The target is thioredoxin from Deinococcus: MNMHRLNDITFAAGVAEGYTLVDFWAPWCAPCRLIGPVLEELAREYQGRISVAKLNVDESAATALRYRAMSLPTLILFKDGEPVRTTVGAQPKRNLKAMLDSELAQDAD

The starting antibody Fv, with heavy (HC) and light (LC) chains each numbered sequentially: VH: EVKLVESGGGLVQPGGSLRLSCATSGFTLSDYHMAWVRQPPGKALEWLAFIRKSSFGGTTDYSASVKGRFTISRDNSQSILYLQMNTLRAEDSATYYCARRSKIIYAMRYWGQGTLVTVSA VL: QVLMTQTPLSLPVSLGDQASISCRSSQSLLMVNGNNLLEWYLQKPGQSPKLLIYKGQFRASGVPDRFSGSGSGTDFTLKISRVEAEDLGVYYCFQRAQFPMTFGGGTKLEIK

Folding the sequences together gives this model.
Amino acid sequence: MNMHRLNDITFAAGVAEGYTLVDFWAPWCAPCRLIGPVLEELAREYQGRISVAKLNVDESAATALRYRAMSLPTLILFKDGEPVRTTVGAQPKRNLKAMLDSELAQDAD
Amino acid sequence: EVKLVESGGGLVQPGGSLRLSCATSGFTLSDYHMAWVRQPPGKALEWLAFIRKSSFGGTTDYSASVKGRFTISRDNSQSILYLQMNTLRAEDSATYYCARRSKIIYAMRYWGQGTLVTVSA
Amino acid sequence: QVLMTQTPLSLPVSLGDQASISCRSSQSLLMVNGNNLLEWYLQKPGQSPKLLIYKGQFRASGVPDRFSGSGSGTDFTLKISRVEAEDLGVYYCFQRAQFPMTFGGGTKLEIK
Repeated sequence: MNMHRLNDITFAAGVAEGYTLVDFWAPWCAPCRLIGPVLEELAREYQGRISVAKLNVDESAATALRYRAMSLPTLILFKDGEPVRTTVGAQPKRNLKAMLDSELAQDAD
Repeated sequence: EVKLVESGGGLVQPGGSLRLSCATSGFTLSDYHMAWVRQPPGKALEWLAFIRKSSFGGTTDYSASVKGRFTISRDNSQSILYLQMNTLRAEDSATYYCARRSKIIYAMRYWGQGTLVTVSA
Repeated sequence: QVLMTQTPLSLPVSLGDQASISCRSSQSLLMVNGNNLLEWYLQKPGQSPKLLIYKGQFRASGVPDRFSGSGSGTDFTLKISRVEAEDLGVYYCFQRAQFPMTFGGGTKLEIK
């Protein structure tokens, strides 16, 4: 339902299990505002299967550096703590859904 | 189709040993976390043991009631999960289930039918 | 070890009634990623357990929408909006937030 905030302290545990889509953003990033509502929709639609979280790169520079989130927004899909997909820049909802559905199809039960 | 079939249960004396098998089909065993759960007659379910999928190193964890006595293992090439039970006690009498955890949500989505173990003199 | 306490132990109902089952854990099951690692299972007479709810609130595939889970942290509830004969059996909550993983003691849903 709601996107969870991660930071340098909580990040490793926050992405350790299952799928987590992480939005690397900053307050000064105008395109980041464009995808915010889209990510909230995705968080509701994928509840229970994909967690959606955000990380403010100004507050969590170590994690932002580790994953090279230098161009914002950067979205990284983690699977069991490992990055498996990355997008940079605001993307249409349909592109993000296609990426997420492709990963879920590979792991369907 | 995903299928789990336990076998190897039976009557055993206290202090004895027994190896349970869980034959699996319809999936690649090494890709999934697997568990053993037991239920004494008329009582609640009890989680016993867990083996992680190979991408997590295949590590194991146990309940305090069986740690040091029971060993979970698997043979991925034969698609069989095992529970080696040593130093059996009367309180180990139960129906034993194997379960496959789902790949994304990690809940015990698929269960076998169970095999009965009776520990009695 | 996390103690899981279910109430009631027995819940007699008439078909068509709403049923509500409580599960309380001795420690929070809420993870830093916002997931509650709490599951609900139904064991019908003579059958293996069946997953109903995962992460405290989400229905497993194939579970009717009359089942709903709610709660967070230490207090969780399973509701059945209109009980059907196929819903009878013993309901268990289960936590996987901490090792050893633990089940609740069960709640038997039975006909009045």

All structures and binding changes here are computed predictions, not measurements.

## Round 1

LC F58D gives a much lower predicted affinity than the starting design, our first reference. This CDR-L2 phenylalanine rests against target loop residues Q47 and G48. With aspartate, no reliable binding pose emerges, plausibly because a small, charged group cannot replace a broad ring lying against the backbone.

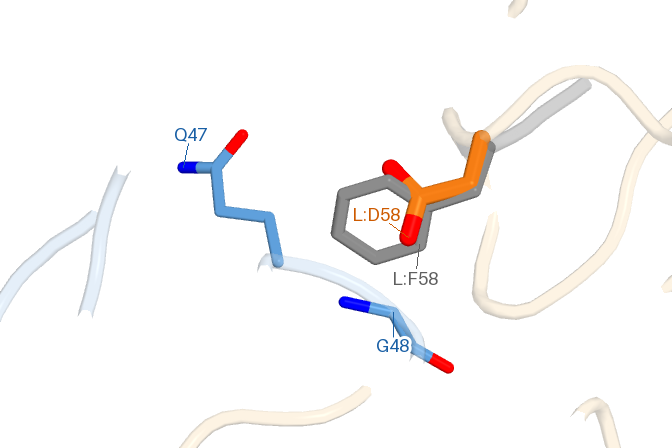
LC F58D overlaid on the reference pose near target Q47 and G48, with the old side chain gray, the new one orange and target residues blue. Only one of the repeated predictions is pictured each time, with dashes for its possible hydrogen bonds; a bond that most other predictions lack is treated as absent in the text.

## Round 2

HC F56L with HC I104V leaves predicted affinity about the same, and neither is kept. In CDR-H2, leucine sits against target D80 as phenylalanine does. In CDR-H3, valine retains the contact with target D107 and trades target Y19 for R49 and L104. Both sites seem to tolerate a somewhat smaller hydrophobic residue.

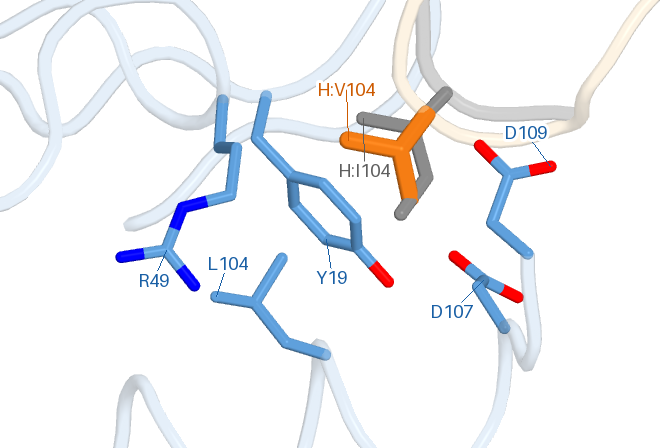
HC I104V with target Y19, R49, L104 and D107.

## Round 3

LC Y54H is predicted to destabilize the complex and is dropped. This framework tyrosine lies against target G48 and hydrogen-bonds to its backbone. Histidine keeps the packing but loses the bond, perhaps because its reach is shorter.

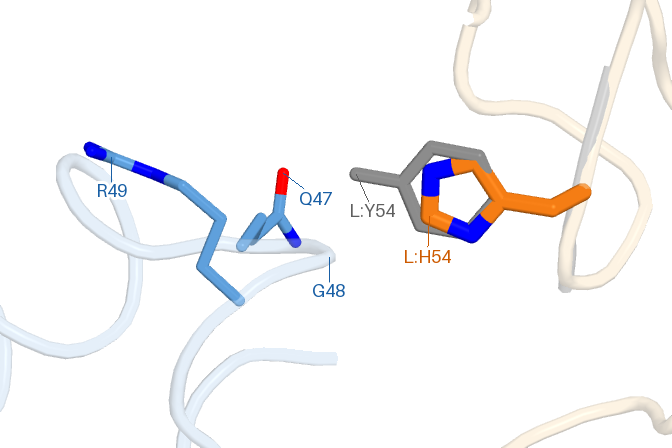
LC Y54H beside target Q47, G48 and R49.

## Round 4

With HC R101Q and HC Y106G, predicted affinity is higher, and this becomes the reference. HC position 101 has no persistent target contact before or after, while glycine gives up the tyrosine's packing against target E17 and its hydrogen bond to target D80.

Elsewhere, HC I104 exchanges target Y19 for target L104, LC V32 gains target G14, and LC K55 settles against target G48. The altered CDR-H3 may let the Fv seat better, but neither mutation can be credited alone.

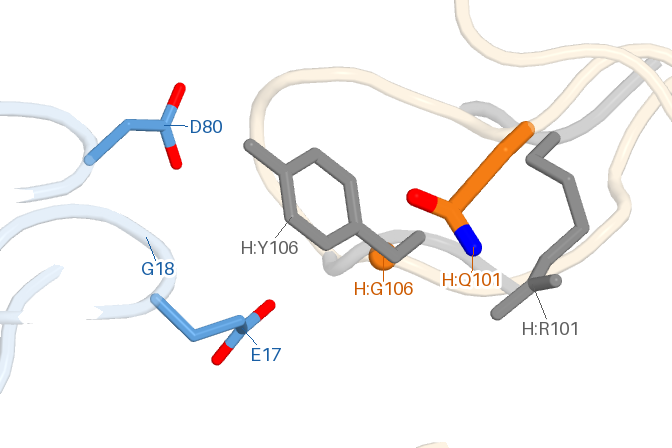
HC Y106G and HC R101Q with target E17, G18 and D80.

## Round 5

Combining HC I104W, HC I105T, LC Y54Q and LC F58N lowers predicted affinity sharply. In the reference, HC I104 nestles among target R49, L104 and D107, HC I105 grazes target G48, and the two LC rings cover the target's Q47–G48 stretch. The variant cannot be placed reliably and is discarded. Crowding by tryptophan and the loss of both rings are each plausible causes.

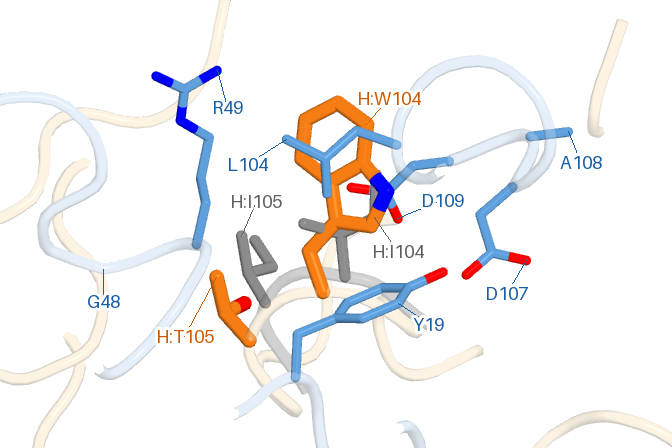
HC I104W and HC I105T with target G48, R49, L104 and D107.

## Round 6

HC I105P plus LC F58V is predicted to destabilize the complex greatly, so the reference stands. There is no dependable pose to inspect. Valine removes the ring covering target Q47 and G48, echoing round 1. HC I105 only brushes target G48, but proline could still distort CDR-H3 by restricting its backbone.

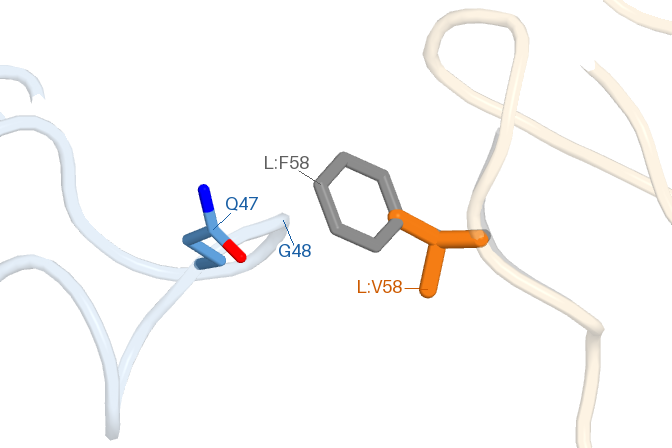
LC F58V overlaid on the reference pose at target Q47 and G48.

## Round 7

HC K53N, HC F56R, HC G106Y and LC F58G together give a far lower predicted affinity and are set aside. HC R56 adds a salt bridge to target D80 and a hydrogen bond to the target A16 backbone, and the restored tyrosine regains target E17 and D80. However, HC N53 loses the lysine's bridge to target D80, and LC G58 lets go of target Q47 and G48. The new contacts apparently cannot offset the rest, with the missing LC ring a likely cost.

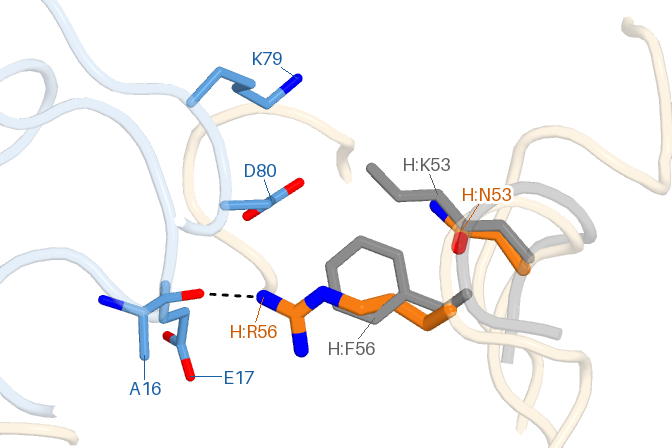
HC F56R and HC K53N with target A16, E17, K79 and D80.

## Round 8

The CDR-H3 mutations HC R100E, S102A, K103R and G106S lower predicted affinity, and none is kept. Glutamate replaces a salt bridge to target D109 with a like charge, and alanine removes a hydrogen bond to the same residue. HC R103 preserves the bridge to target D107, and HC S106 adds a hydrogen bond to target E17. The poorer match to target D109 is the likeliest explanation.

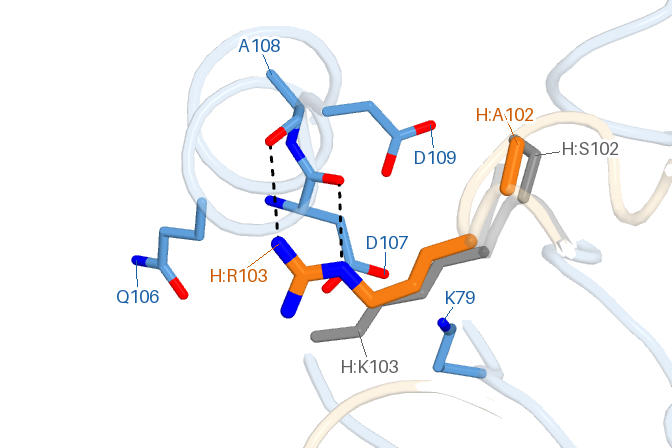
HC K103R and HC S102A with target K79, D107 and D109.

## Round 9

Pairing HC K53R with LC R96V is predicted to destabilize the complex severely, leaving the reference unchanged. The original residues form salt bridges to target D80 and E17, respectively, and the variant has no trustworthy pose. Valine cannot supply the CDR-L3 charge that pairs with target E17, though the bulkier HC arginine may also contribute.

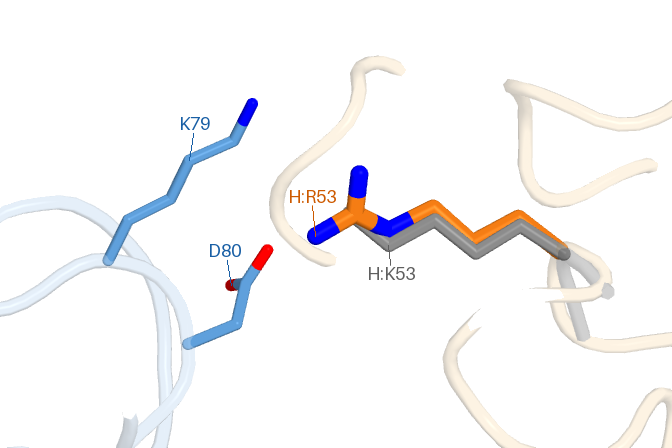
HC K53R overlaid on the reference pose near target K79 and D80.

## Round 10

For LC Y54T, predicted affinity is much lower, so tyrosine stays. Its ring leans on target G48 in the reference, whereas threonine yields no well-defined complex. Alongside the milder loss with histidine, this suggests that the site needs a large ring to reach the target loop.

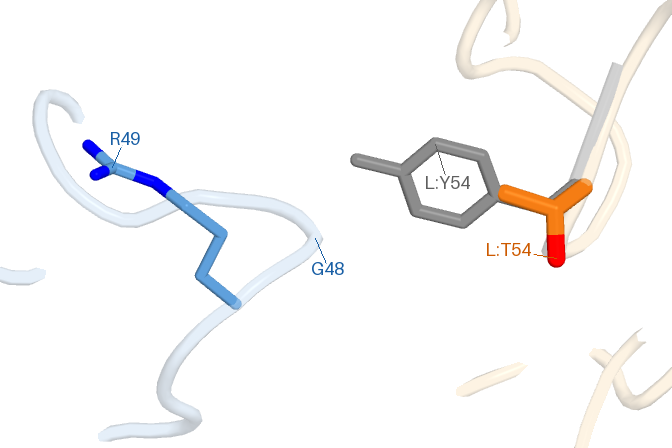
LC Y54T beside target G48 and R49.

## Round 11

HC Y32H leaves predicted affinity essentially unchanged and is not adopted. This CDR-H1 tyrosine only skims target A108 and D109, and histidine makes no lasting contact. So marginal a contact seems to contribute little.

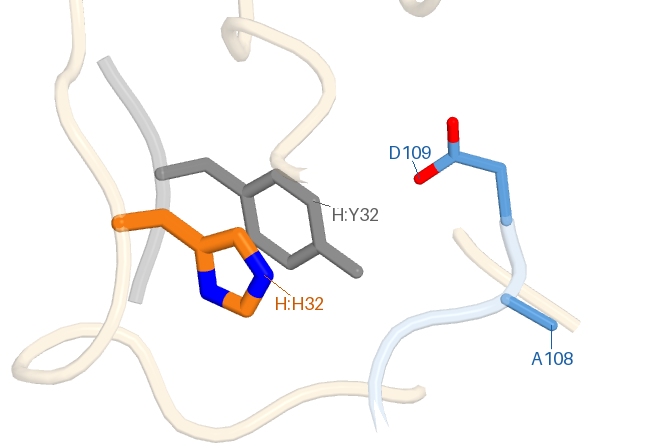
HC Y32H with target A108 and D109.

## Round 12

HC K103T with LC N33D is about neutral for predicted affinity, and the reference stays. Threonine loses the packing and salt bridge with target D107 but bonds to target D109 through its backbone. In CDR-L1, aspartate loses a backbone hydrogen bond to target H4.

The LC R96 bridge to target E17 and the LC V32 packing also disappear, while HC H33 and HC F56 pick up target E17 and HC I104 regains target Y19. These exchanges appear to cancel out.

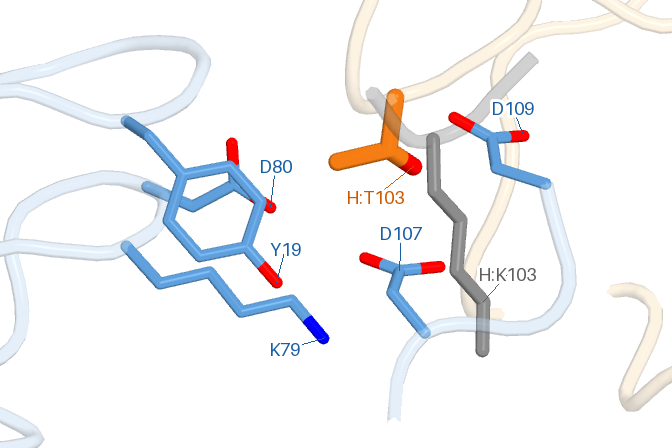
HC K103T with target Y19, K79, D107 and D109.

## Round 13

HC S102G, HC I104W, HC Y110A and LC R96Q are predicted to destabilize the complex heavily and are rejected. They remove side chains that hydrogen-bond to target D109 (HC S102), graze it (HC Y110) and pair with target E17 (LC R96). Tryptophan may again be too bulky, but without a credible pose the cause stays open.

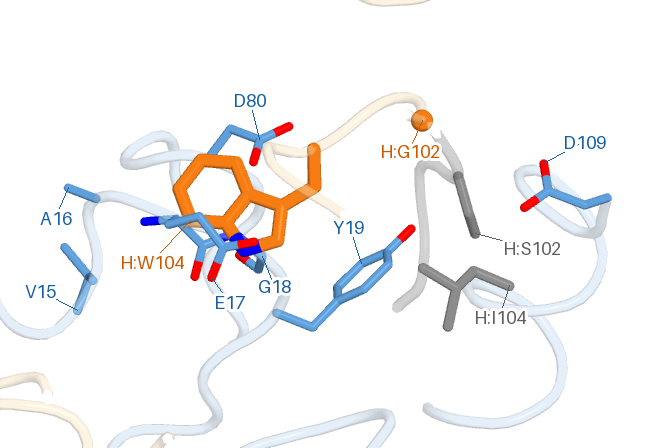
HC I104W and HC S102G overlaid on the reference pose, with target E17, Y19, D80 and D109.

## Round 14

With HC S102R, HC I104S, LC V32I and LC Q57P, predicted affinity is far lower, and the reference holds. The variant's placement is uncertain. Serine likely gives up the packing against target R49, L104 and D107, and arginine may not fit where HC S102 bonds to target D109. The LC mutations, beside target A13, G14 and Q47, could add to the loss.

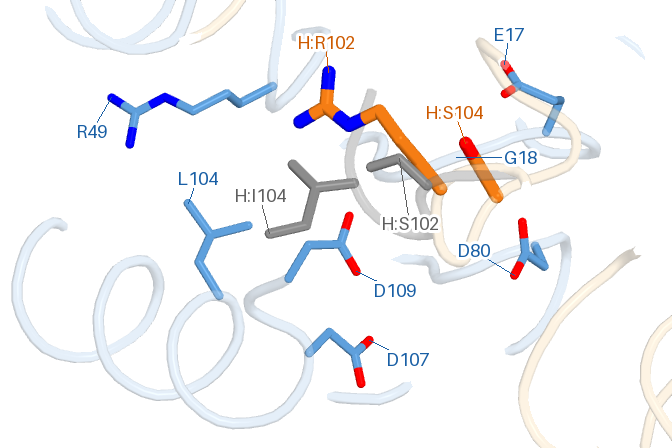
HC I104S and HC S102R overlaid on the reference pose, with target R49, L104, D107 and D109.

## Round 15

HC K53D is predicted to stabilize the complex and joins the reference. The CDR-H2 lysine's salt bridge to target D80 is lost, and aspartate makes no stable contact, so the contacts do not explain the gain. Relief of repulsion from neighboring target K79 is one possibility.

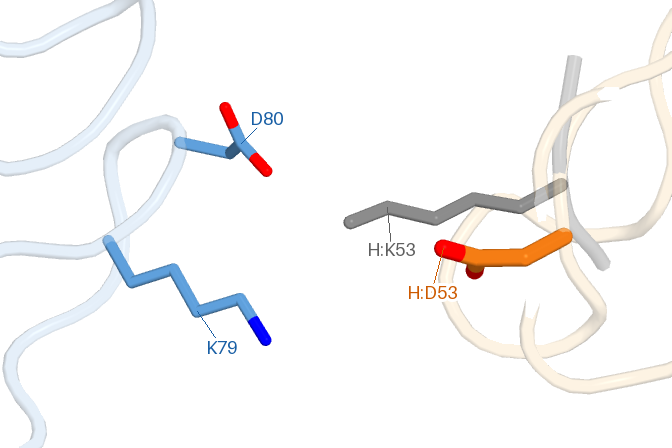
HC K53D near target K79 and D80.

## Round 16

HC Y32G, H33N, K103R and Y110K give a higher predicted affinity, and all four are carried forward. The two CDR-H1 residues now make no sustained target contact, and HC K110 grazes target D109 as the tyrosine does.

The main rearrangement is at HC R103. In place of lysine's salt bridge to target D107, it hydrogen-bonds to target Y19 and to the backbone of target E103, L104 and D107, while its own backbone bonds to target K79 and D109. Arginine's several donors suit the exposed carbonyls at a helix end. HC R100 also gains bonds to the backbone of target A108 and D109, although HC I104 loses target D107 and HC D31 comes near that like charge.

This network may explain the gain, but HC K103R is never tested alone and also appears in the losing set of round 8.

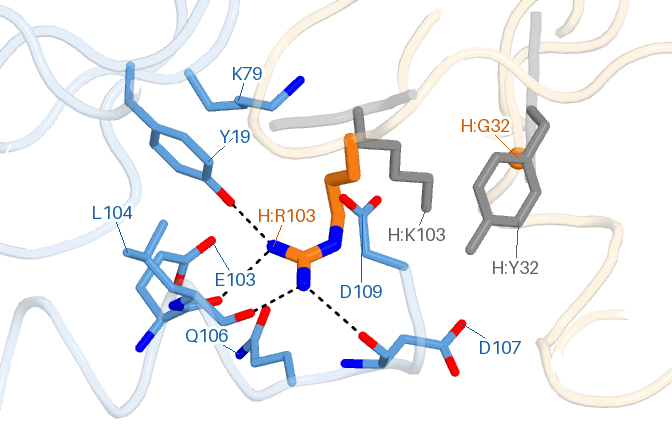
HC K103R and HC Y32G with target Y19, K79, E103, L104, D107 and D109.

## Round 17

LC F58Y makes no appreciable difference to predicted affinity, so phenylalanine remains. Tyrosine covers the same target residues, Q47 and G48, supporting the idea that the ring is what matters.

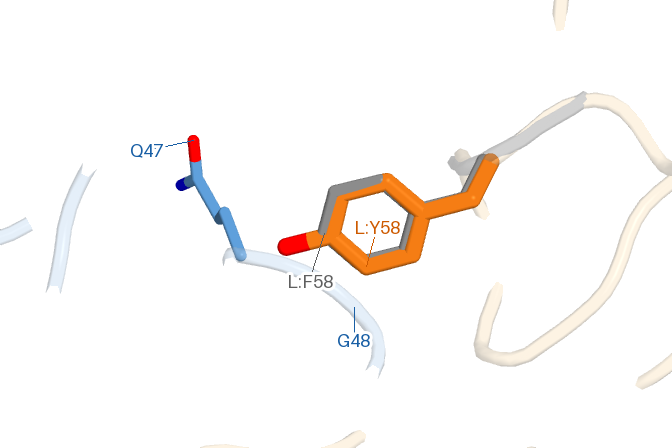
LC F58Y beside target Q47 and G48.

## The final design

The best design comes from round 16 and carries HC Y32G, H33N, K53D, R101Q, K103R, Y106G and Y110K. Its interface is confidently modelled, and its predicted affinity is much higher than at the start.

Its sequence: VH: EVKLVESGGGLVQPGGSLRLSCATSGFTLSDGNMAWVRQPPGKALEWLAFIRDSSFGGTTDYSASVKGRFTISRDNSQSILYLQMNTLRAEDSATYYCARQSRIIGAMRKWGQGTLVTVSA VL: QVLMTQTPLSLPVSLGDQASISCRSSQSLLMVNGNNLLEWYLQKPGQSPKLLIYKGQFRASGVPDRFSGSGSGTDFTLKISRVEAEDLGVYYCFQRAQFPMTFGGGTKLEIK

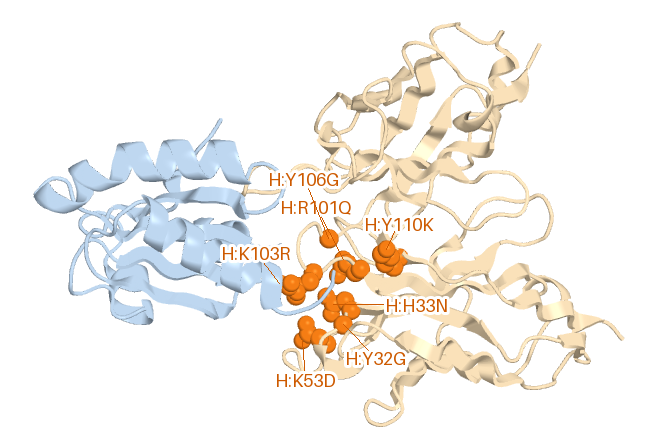
The final complex, with the target pale blue, the binder pale orange and mutated side chains as orange spheres.

The predictions most clearly favor aromatic rings over the target's Q47–G48 loop: tyrosine at LC 54, and phenylalanine or tyrosine at LC 58. Around the target's acidic tail, they favor positive charge and hydrogen-bond donors, supplied by HC R100, S102, R103 and R109, with a medium-sized aliphatic residue at HC 104. Target E17 appears to want a polar partner, here LC R96, N33 and N35. These tail and E17 preferences are less certain, since they rest on combined mutations and modelled contacts.

Aspartate is favored over lysine at HC 53, as is HC G106 together with HC Q101, even though both changes remove contacts. The predictions argue against stripping either LC ring, putting an acid at HC 100 next to target D109 and, more tentatively, making HC 104 very bulky or small and polar.